An arginine on a helix of this Gordonia endonuclease is held from both halves of an antibody Fv: the heavy domain (VH) offers it hydrogen bonds, and the light domain (VL) a salt bridge. Every structure and binding outcome here is a prediction, with no measurement behind it.

The endonuclease target: MAPSLFDNVIKWIRAGYPEGIPASDYPPLLALLTPLLSESEITDVVLGLALEHGTDTPATPERIRDAIHAVTEQSPSEDAIRQVSARLAAAGWPLTDHVKVSE

The starting Fv: VH: EVQLVESGGGLVQPGGSLRLSCAASGFTFRLSFMNWVRQAPGKGLEWVGQIRIKANDYTTHYAESVKGRFTISRDDSKNSLYLQMNSLKTEDTAVYYCARVNIFYSSSIDYWGQGTTVTVSS VL: DIVMTQTPLSLSVTPGQPASISCKSSQSLVGLFGTTELNWVLQKPGQSPQRLIYEVSNRDSGVPDRFSGSGSGTDFTLKISRVEAEDVGVYYCMQDKDDITFGQGTKLEIK

In silico complex, binder last:
């Protein structure tokens, strides 16, 4: 299939987090996604990943939107963002602009 | 438990039309890419087409053999996938499978329905 | 379209013996993010197809470890280390890098 940015972000995250995303990595991951995707797209990414990998707290679209807003208002540290970005790169992602594949 | 149940198959004359349905349950349908795959009697599997999700503006892709004659649609509120088949030919005779892709796990077809049989004959 | 070519198209195996099926693609199946988009599907007699292996070598849940997939780029192999009676059916390789196409199928029989 011709990839879109939405699909490629999902593949990117799956490659970096084959066992699932730890709770501590969600805020920096959301920070990396905010310039790329709409709020509704990010909600669907998080919901879909949570449904497949499980969570201690049931995920709903409303709770996910609230978490996105919380991250947007209180930016995670640059070190946390750098660590998540490095993890995705080490998982075999292209080191340049790979999240902009569809344009 | 994931379930995909196809219906709407039957006997139709060449040049005719038929609409297949696939009822989905046991997963978040609106977040899954959906496919139609067919198998002519005694033959191998042939992909027919795919429809994506709302985040992709419900874009569709088709095999060249059906392009312009077949239309895939979905209704996420009814957990339903559809295949509208027009200008049917005898070579469209096949069992038609509904198949899902869980894009959050493996990005390929991971579940198949039981199929519905379409026979195009005069 | 990416053409998928399987060999052999038919395979007759004594129970307990190994089996090997080759699949070659007309183009590289390595996607933009480095994953290789090659899958193996089994259709047992009278049943719907079922996925066995995705992304070259990952076994689906419930697939016995006697099934293994390998390969890279354009050349791929499915191996069954010891064939059992329940393994009979038609095996398809399937690419999903650019639309979806299947190999012709390999019919596995017990002799």
């Amino acid at each position: 299939m011709a990839p879109s940015l939405f699909d490629n972000v999902i593949k990117w995250i799956r490659a970096g987090y084959p066992e699932g995303i730890p709770a501590s990595d969600y805020p920096p991951l959301l920070a990396l996604l905010t310039p790329l995707l709409s709020e509704s797209e990010i909600t669907d990414v998080v919901l879909g990943l949570a449904l497949e990998h499980g969570t201690d707290t049931p995920a709903t679209p409303e709770r996910i939107r609230d978490a996105i807003h919380a991250v947007t208002e209180q930016s995670p540290s640059e070190d946390a963002i750098r660590q998540v970005s490095a993890r995705l790169a080490a998982a075999g992602w292209p080191l340049t602009d790979h999240v902009k594949v569809s344009e | 438990e994931v379930q995909l149940v196809e219906s709407g198959g039957g006997l139709v004359q060449p040049g005719g039309s038929l609409r297949l349905s696939c009822a989905a349950s046991g997963f978040t349908f609106r977040l899954s890419f959906m496919n139609w795959v067919r198998q002519a009697p005694g033959k191998g599997l042939e992909w027919v087409g795919q429809i994506r999700i709302k985040a992709n503006d419900y874009t569709t892709h088709y095999a060249e053999s059906v392009k312009g004659r077949f239309t895939i649609s979905r209704d996420d509120s009814k957990n339903s996938l559809y295949l509208q088949m027009n200008s049917l030919k005898t070579e469209d005779t096949a069992v038609y499978y509904c198949a899902r892709v869980n894009i959050f796990y493996s990005s390929s077809i991971d579940y198949w329905g039981q199929g519905t049989t379409v026979t195009v004959s005069s | 379209d990416i053409v998928m070519t399987q060999t052999p198209l038919s395979l007759s195996v004594t129970p307990g013996q190994p089996a090997s099926i080759s699949c070659k693609s007309s183009q590289s199946l390595v996607g933009l993010f480095g994953t290789t988009e090659l899958n193996w599907v089994l259709q047992k007699p009278g049943q719907s197809p079922q996925r066995l292996i995705y992304e070259v070598s990952n076994r689906d849940s419930g697939v016995p470890d006697r099934f293994s997939g390998s390969g890279s780029g354009t050349d791929f192999t499915l191996k069954i280390s010891r064939v059992e009676a329940e393994d009979v059916g038609v095996y398809y390789c399937m690419q999903d890098k650019d639309d979806i196409t299947f190999g012709q199928g390999t019919k596995l029989e017990i002799k």

Numbering runs sequentially along each chain. Binder residues carry VH or VL, and all others belong to the target. Beside that arginine, Arg14, lies a hydrophobic patch of Ile10, Val45, Gly48 and Leu49, with acidic Asp7, Asp44 and Glu52 nearby. Each mutant is made from, and compared with, the best design so far, called the baseline.

The first mutant is VH Tyr105Lys, in CDR-H3, where the tyrosine rests against Glu52 and its backbone hydrogen-bonds to Arg14. The edit is expected to help and is kept. Lysine preserves both contacts, although VH Arg52 loses its salt bridge to Asp7. A positive charge probably suits the neighborhood of Glu52.

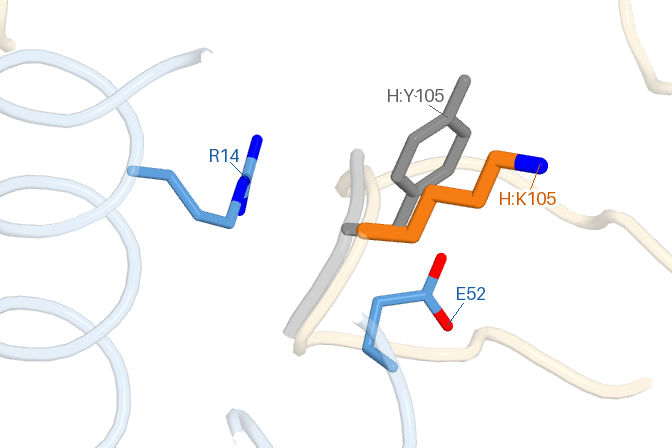
VH Tyr105Lys beside Arg14 and Glu52, with the old side chain gray, the new one orange and target residues blue. In every panel, a dashed line is a polar contact in that particular model; the discussion ignores those that don't recur across predictions.

VL Gly31Asp changes a CDR-L1 glycine with no stable target contact. Predicted binding is about the same, so the baseline stands. Aspartate finds no steady partner either.

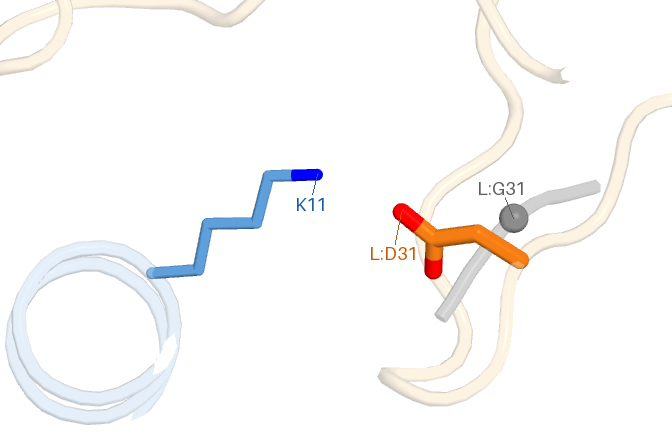
VL Gly31Asp near target Lys11.

In the same loop, VL Leu32Ser and VL Phe33Val come together. The leucine has no lasting contact, while the phenylalanine lies against Lys11, Trp12 and Gly92. By the model, this mutant is more likely to bind, and it becomes the baseline. Serine hydrogen-bonds to Asn8, valine fits against Asn8, Lys11 and Trp12, and VH Arg52 regains Asp7. Smaller side chains may seat the loop better, but neither edit can be credited alone.

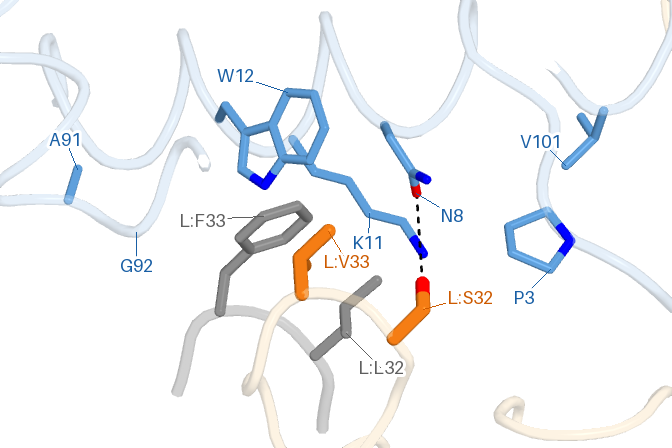
VL Leu32Ser and VL Phe33Val with target Asn8, Lys11, Trp12 and Gly92.

VH Phe104Leu replaces the CDR-H3 ring covering Ile10, Val45, Gly48 and Leu49. This is expected to hurt greatly, and phenylalanine stays. No reliable bound arrangement emerges, so new contacts cannot be read. Leucine is also hydrophobic, which suggests that the patch needs the ring's size and shape.

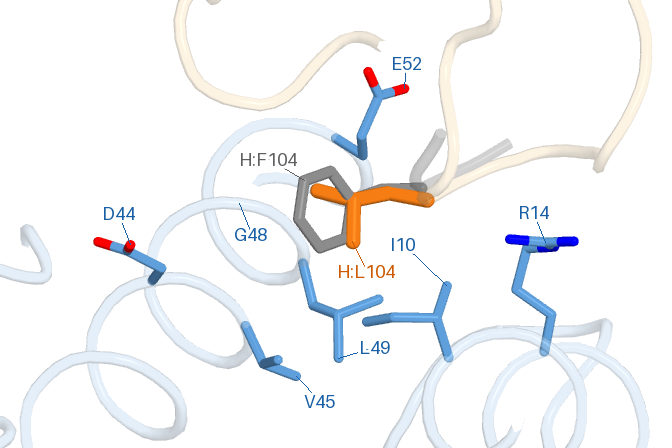
VH Phe104Leu facing target Ile10, Val45, Gly48 and Leu49.

Next door, VH Ile103Gln alters a residue that touches Ile10 and bonds to Arg14 through its backbone. The model sees little difference, and the edit is dropped. Glutamine loses Ile10 but keeps the backbone bond, which requires no particular side chain.

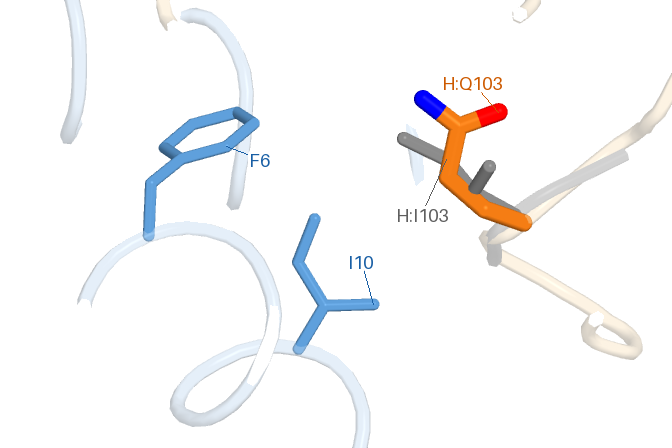
VH Ile103Gln with target Phe6 and Ile10.

VL Val33Tyr puts a ring where valine meets Asn8, Lys11 and Trp12. The mutant is less likely to bind, by the model, so valine remains. Tyrosine touches Trp12 and hydrogen-bonds to Asn8 but leaves Lys11, and the bonds from VL Ser32 to Asn8 and VH Lys105 to Arg14 disappear. Its bulk may shift the surrounding loops.

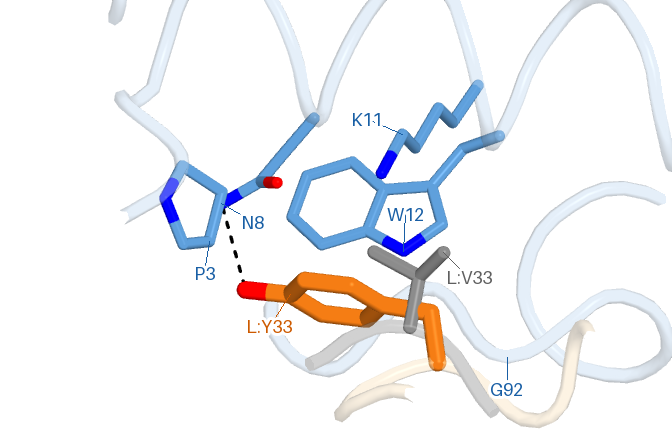
VL Val33Tyr among target Asn8, Lys11 and Trp12.

In CDR-H2, VH Ala55Leu enlarges an alanine that touches Phe6. The model makes binding far less likely, and the baseline is unchanged. The complex cannot be placed with confidence; leucine plausibly lacks room among Phe6, Glu41 and Asp44.

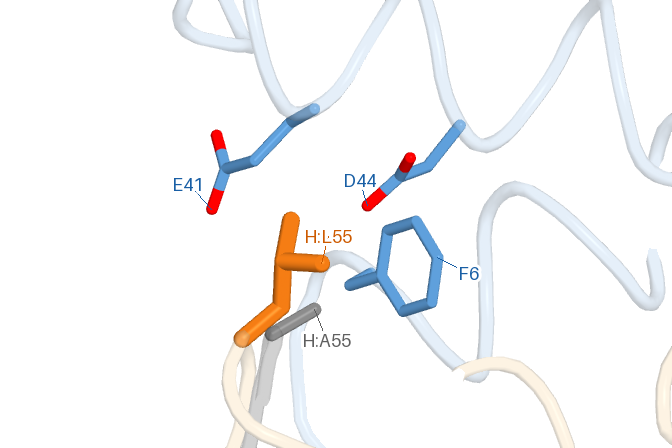
VH Ala55Leu with target Phe6, Glu41 and Asp44.

Another mutant pairs VH Arg52Glu with VH Ile103Leu. The arginine touches Met1 and forms a salt bridge with Asp7, while the isoleucine contacts Ile10 and Arg14. Together the edits are expected to hurt, and neither is kept. Glutamate has no stable contact, whereas leucine retains the old ones and adds Asp7. Placing an acid near Asp7 is the likelier cause, though it is not tested alone.

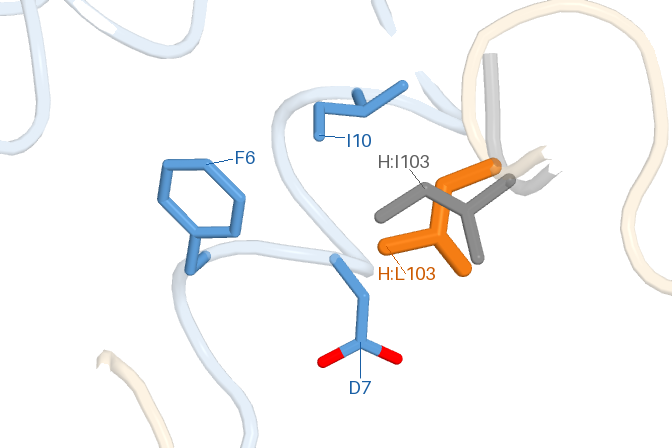
VH Ile103Leu with target Phe6, Asp7 and Ile10.

VH Ala55Ser adds a hydroxyl to the alanine beside Phe6. Binding becomes more likely, by the model, and serine joins the baseline. It sits against Ser40 and Glu41 and hydrogen-bonds to Asp44, while VH Phe33 and VH Asn56 take up Phe6. Hydrogen bonds from VH Asn56 to Asp7 and VH Ile103 to Arg14 are lost. Taken with the leucine result, this suggests a tight, acidic corner suited to a small hydrogen-bond donor.

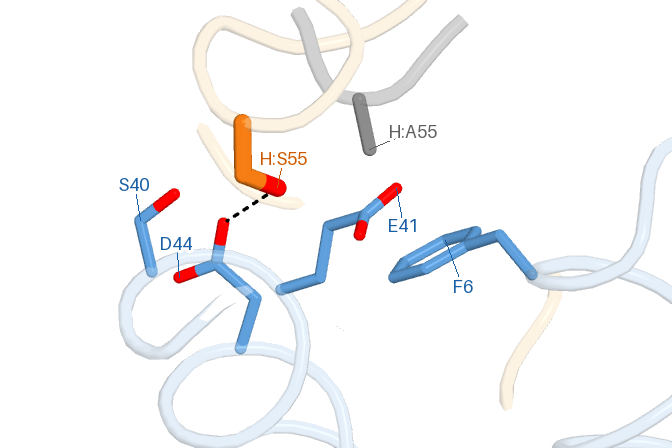
VH Ala55Ser with target Phe6, Ser40, Glu41 and Asp44.

VH Asn56Val swaps the asparagine now resting on Phe6. The predicted effect is neutral, so asparagine stays. Valine keeps Phe6 and reaches Glu41, implying that the amide is dispensable.

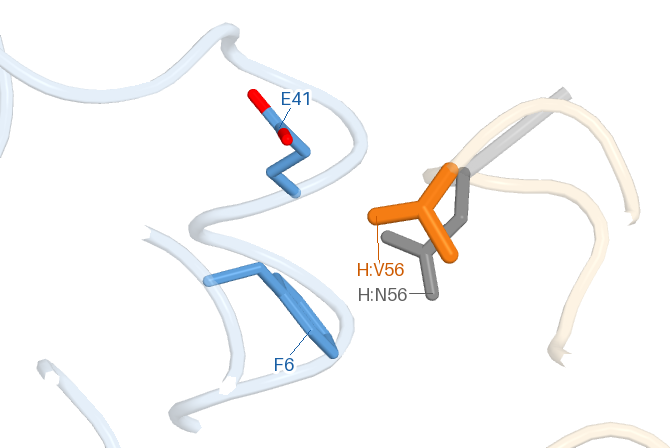
VH Asn56Val beside target Phe6 and Glu41.

VL Ser32Gln lengthens the side chain that hydrogen-bonds to Asn8. By the model, binding is about as likely as before, and the baseline holds. Glutamine makes the same bond, so either polar residue seems to serve.

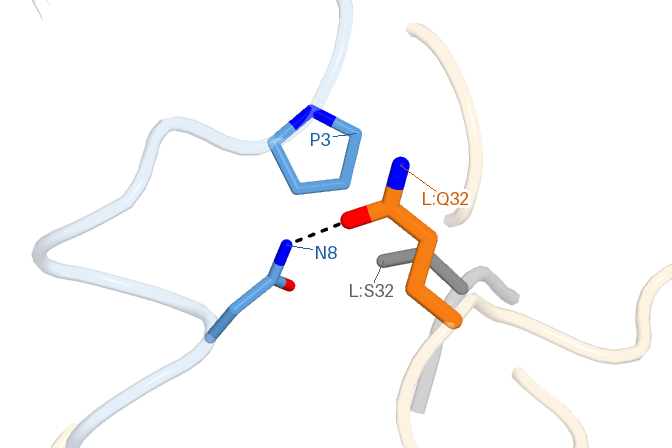
VL Ser32Gln near target Pro3 and Asn8.

VH Thr28Ala and VH Arg52Ile change a CDR-H1 threonine that grazes Leu51 and the arginine paired with Asp7. The combination is expected to hurt and is set aside. Alanine makes no steady contact, and isoleucine leans on Phe6 instead of Asp7. A salt bridge from VL Glu37 to Lys11 and the VH Lys105 bond to Arg14 also go. Suspicion again falls on losing the arginine, though a second edit clouds the inference.

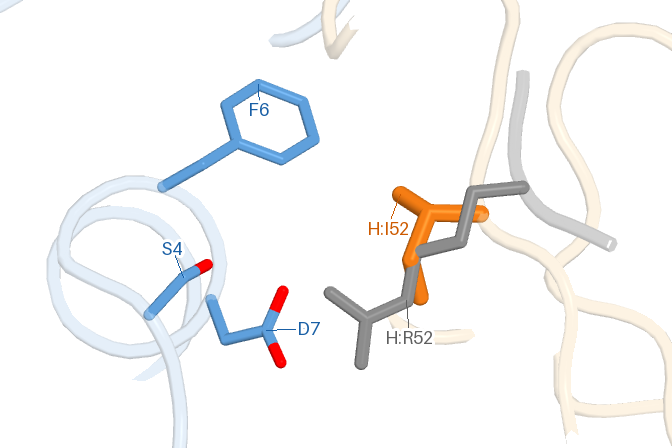
VH Arg52Ile with target Ser4, Phe6 and Asp7.

VH Ile53Asn arrives with VL Asp99Ile. The isoleucine lies against Phe6 and Asp44, and the CDR-L3 aspartate only brushes Met1. This mutant is less likely to bind, by the model, and is not carried forward. VH Asn53 scarcely reaches Phe6, VL Ile99 remains marginal, and VH Ser55 leaves Ser40 and Glu41. Looser CDR-H2 packing may outweigh new contacts at Met1 and Ala2, but either edit could contribute.

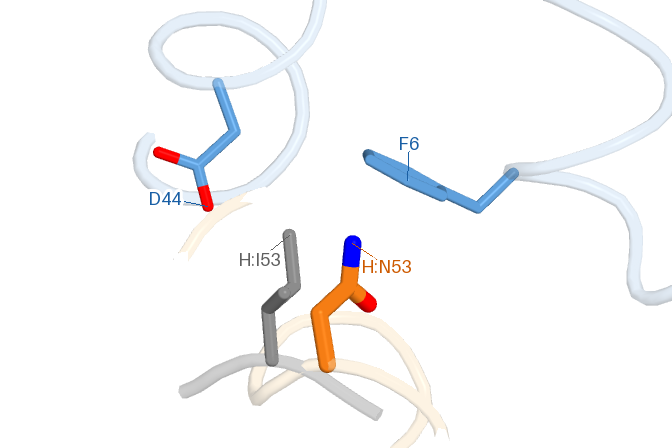
VH Ile53Asn beside target Phe6 and Asp44.

In CDR-H3, VH Asn102Ile and VH Phe104Pro replace the asparagine bonded to Glu52 and the ring spanning the hydrophobic patch and Asp44. The pair is expected to hurt severely and is discarded. Isoleucine has no lasting partner. Proline keeps Ile10, Gly48 and Leu49 and gains a backbone bond to Arg14, but misses Asp44 and Val45. An underfilled patch would agree with the VH Phe104Leu result, although the lost Glu52 bond may matter too.

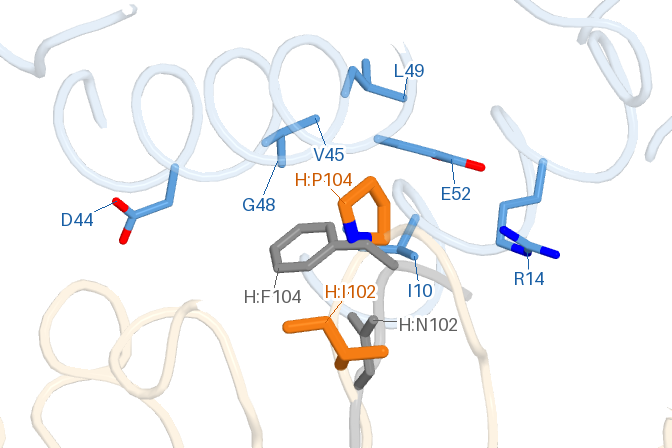
VH Asn102Ile and VH Phe104Pro with target Ile10, Arg14, Val45, Leu49 and Glu52.

VH Ile103Tyr enlarges the residue touching Ile10. Predicted binding hardly moves, and isoleucine is retained. Tyrosine spreads over Asp7, Ile10 and Lys11, hydrogen-bonding to Lys11 and, by its backbone, to Arg14, while VH Lys105 loses its own Arg14 bond. The contacts do not clearly explain the lack of gain.

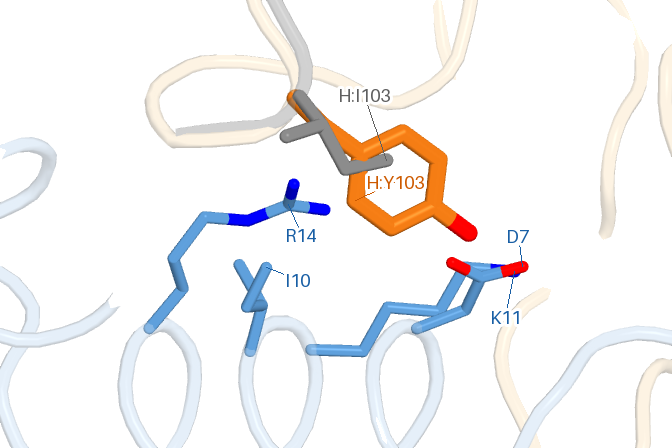
VH Ile103Tyr with target Asp7, Ile10, Lys11 and Arg14.

VL Thr35Gln extends a CDR-L1 residue that has no regular target contact. It is expected neither to help nor to hurt, and threonine stays. Glutamine reaches Lys11, perhaps too peripherally to matter.

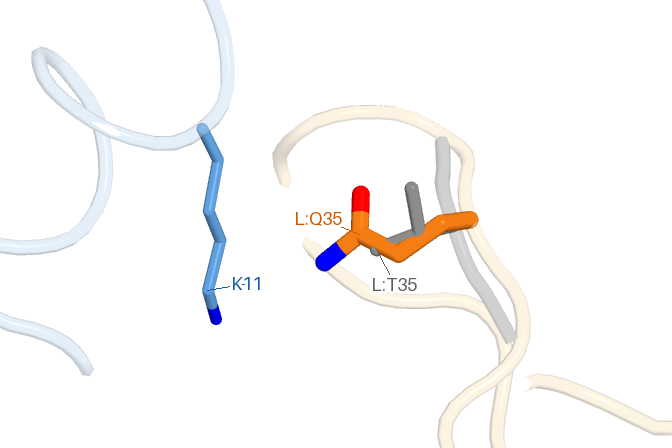
VL Thr35Gln near target Lys11.

The best design overall carries VH Ala55Ser, VH Tyr105Lys, VL Leu32Ser and VL Phe33Val. By the model, it is far more likely to bind than the starting Fv.

Its sequence: VH: EVQLVESGGGLVQPGGSLRLSCAASGFTFRLSFMNWVRQAPGKGLEWVGQIRIKSNDYTTHYAESVKGRFTISRDDSKNSLYLQMNSLKTEDTAVYYCARVNIFKSSSIDYWGQGTTVTVSS VL: DIVMTQTPLSLSVTPGQPASISCKSSQSLVGSVGTTELNWVLQKPGQSPQRLIYEVSNRDSGVPDRFSGSGSGTDFTLKISRVEAEDVGVYYCMQDKDDITFGQGTKLEIK

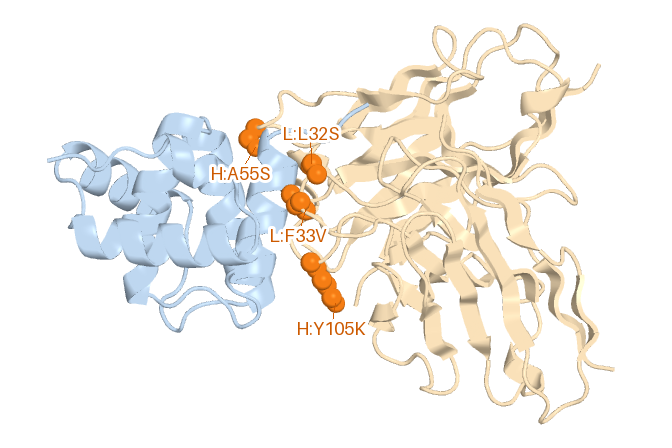
The final complex, with the target pale blue, the binder pale orange and side chains that differ from the start as orange spheres.

Against this target, the predictions favor phenylalanine at VH 104 to cover the hydrophobic patch, flanked by VH Asn102 and VH Lys105 facing Glu52. Arg14 is held by the CDR-H3 backbone and VL Glu55. In CDR-H2 they favor a small hydrogen-bond donor at VH 55 for Asp44 and, on the evidence of paired edits, arginine at VH 52 for Asp7 and a hydrophobic side chain at VH 53 for Phe6. In CDR-L1 they favor a polar residue at VL 32 for Asn8, with compact valine at VL 33 against Lys11 and Trp12. VH 56, VH 103, VL 31 and VL 35 tolerate the single edits tried. The predictions argue against removing the ring at VH 104, placing bulky side chains at VH 55 or VL 33 and, more tentatively, giving up the positive charge at VH 52.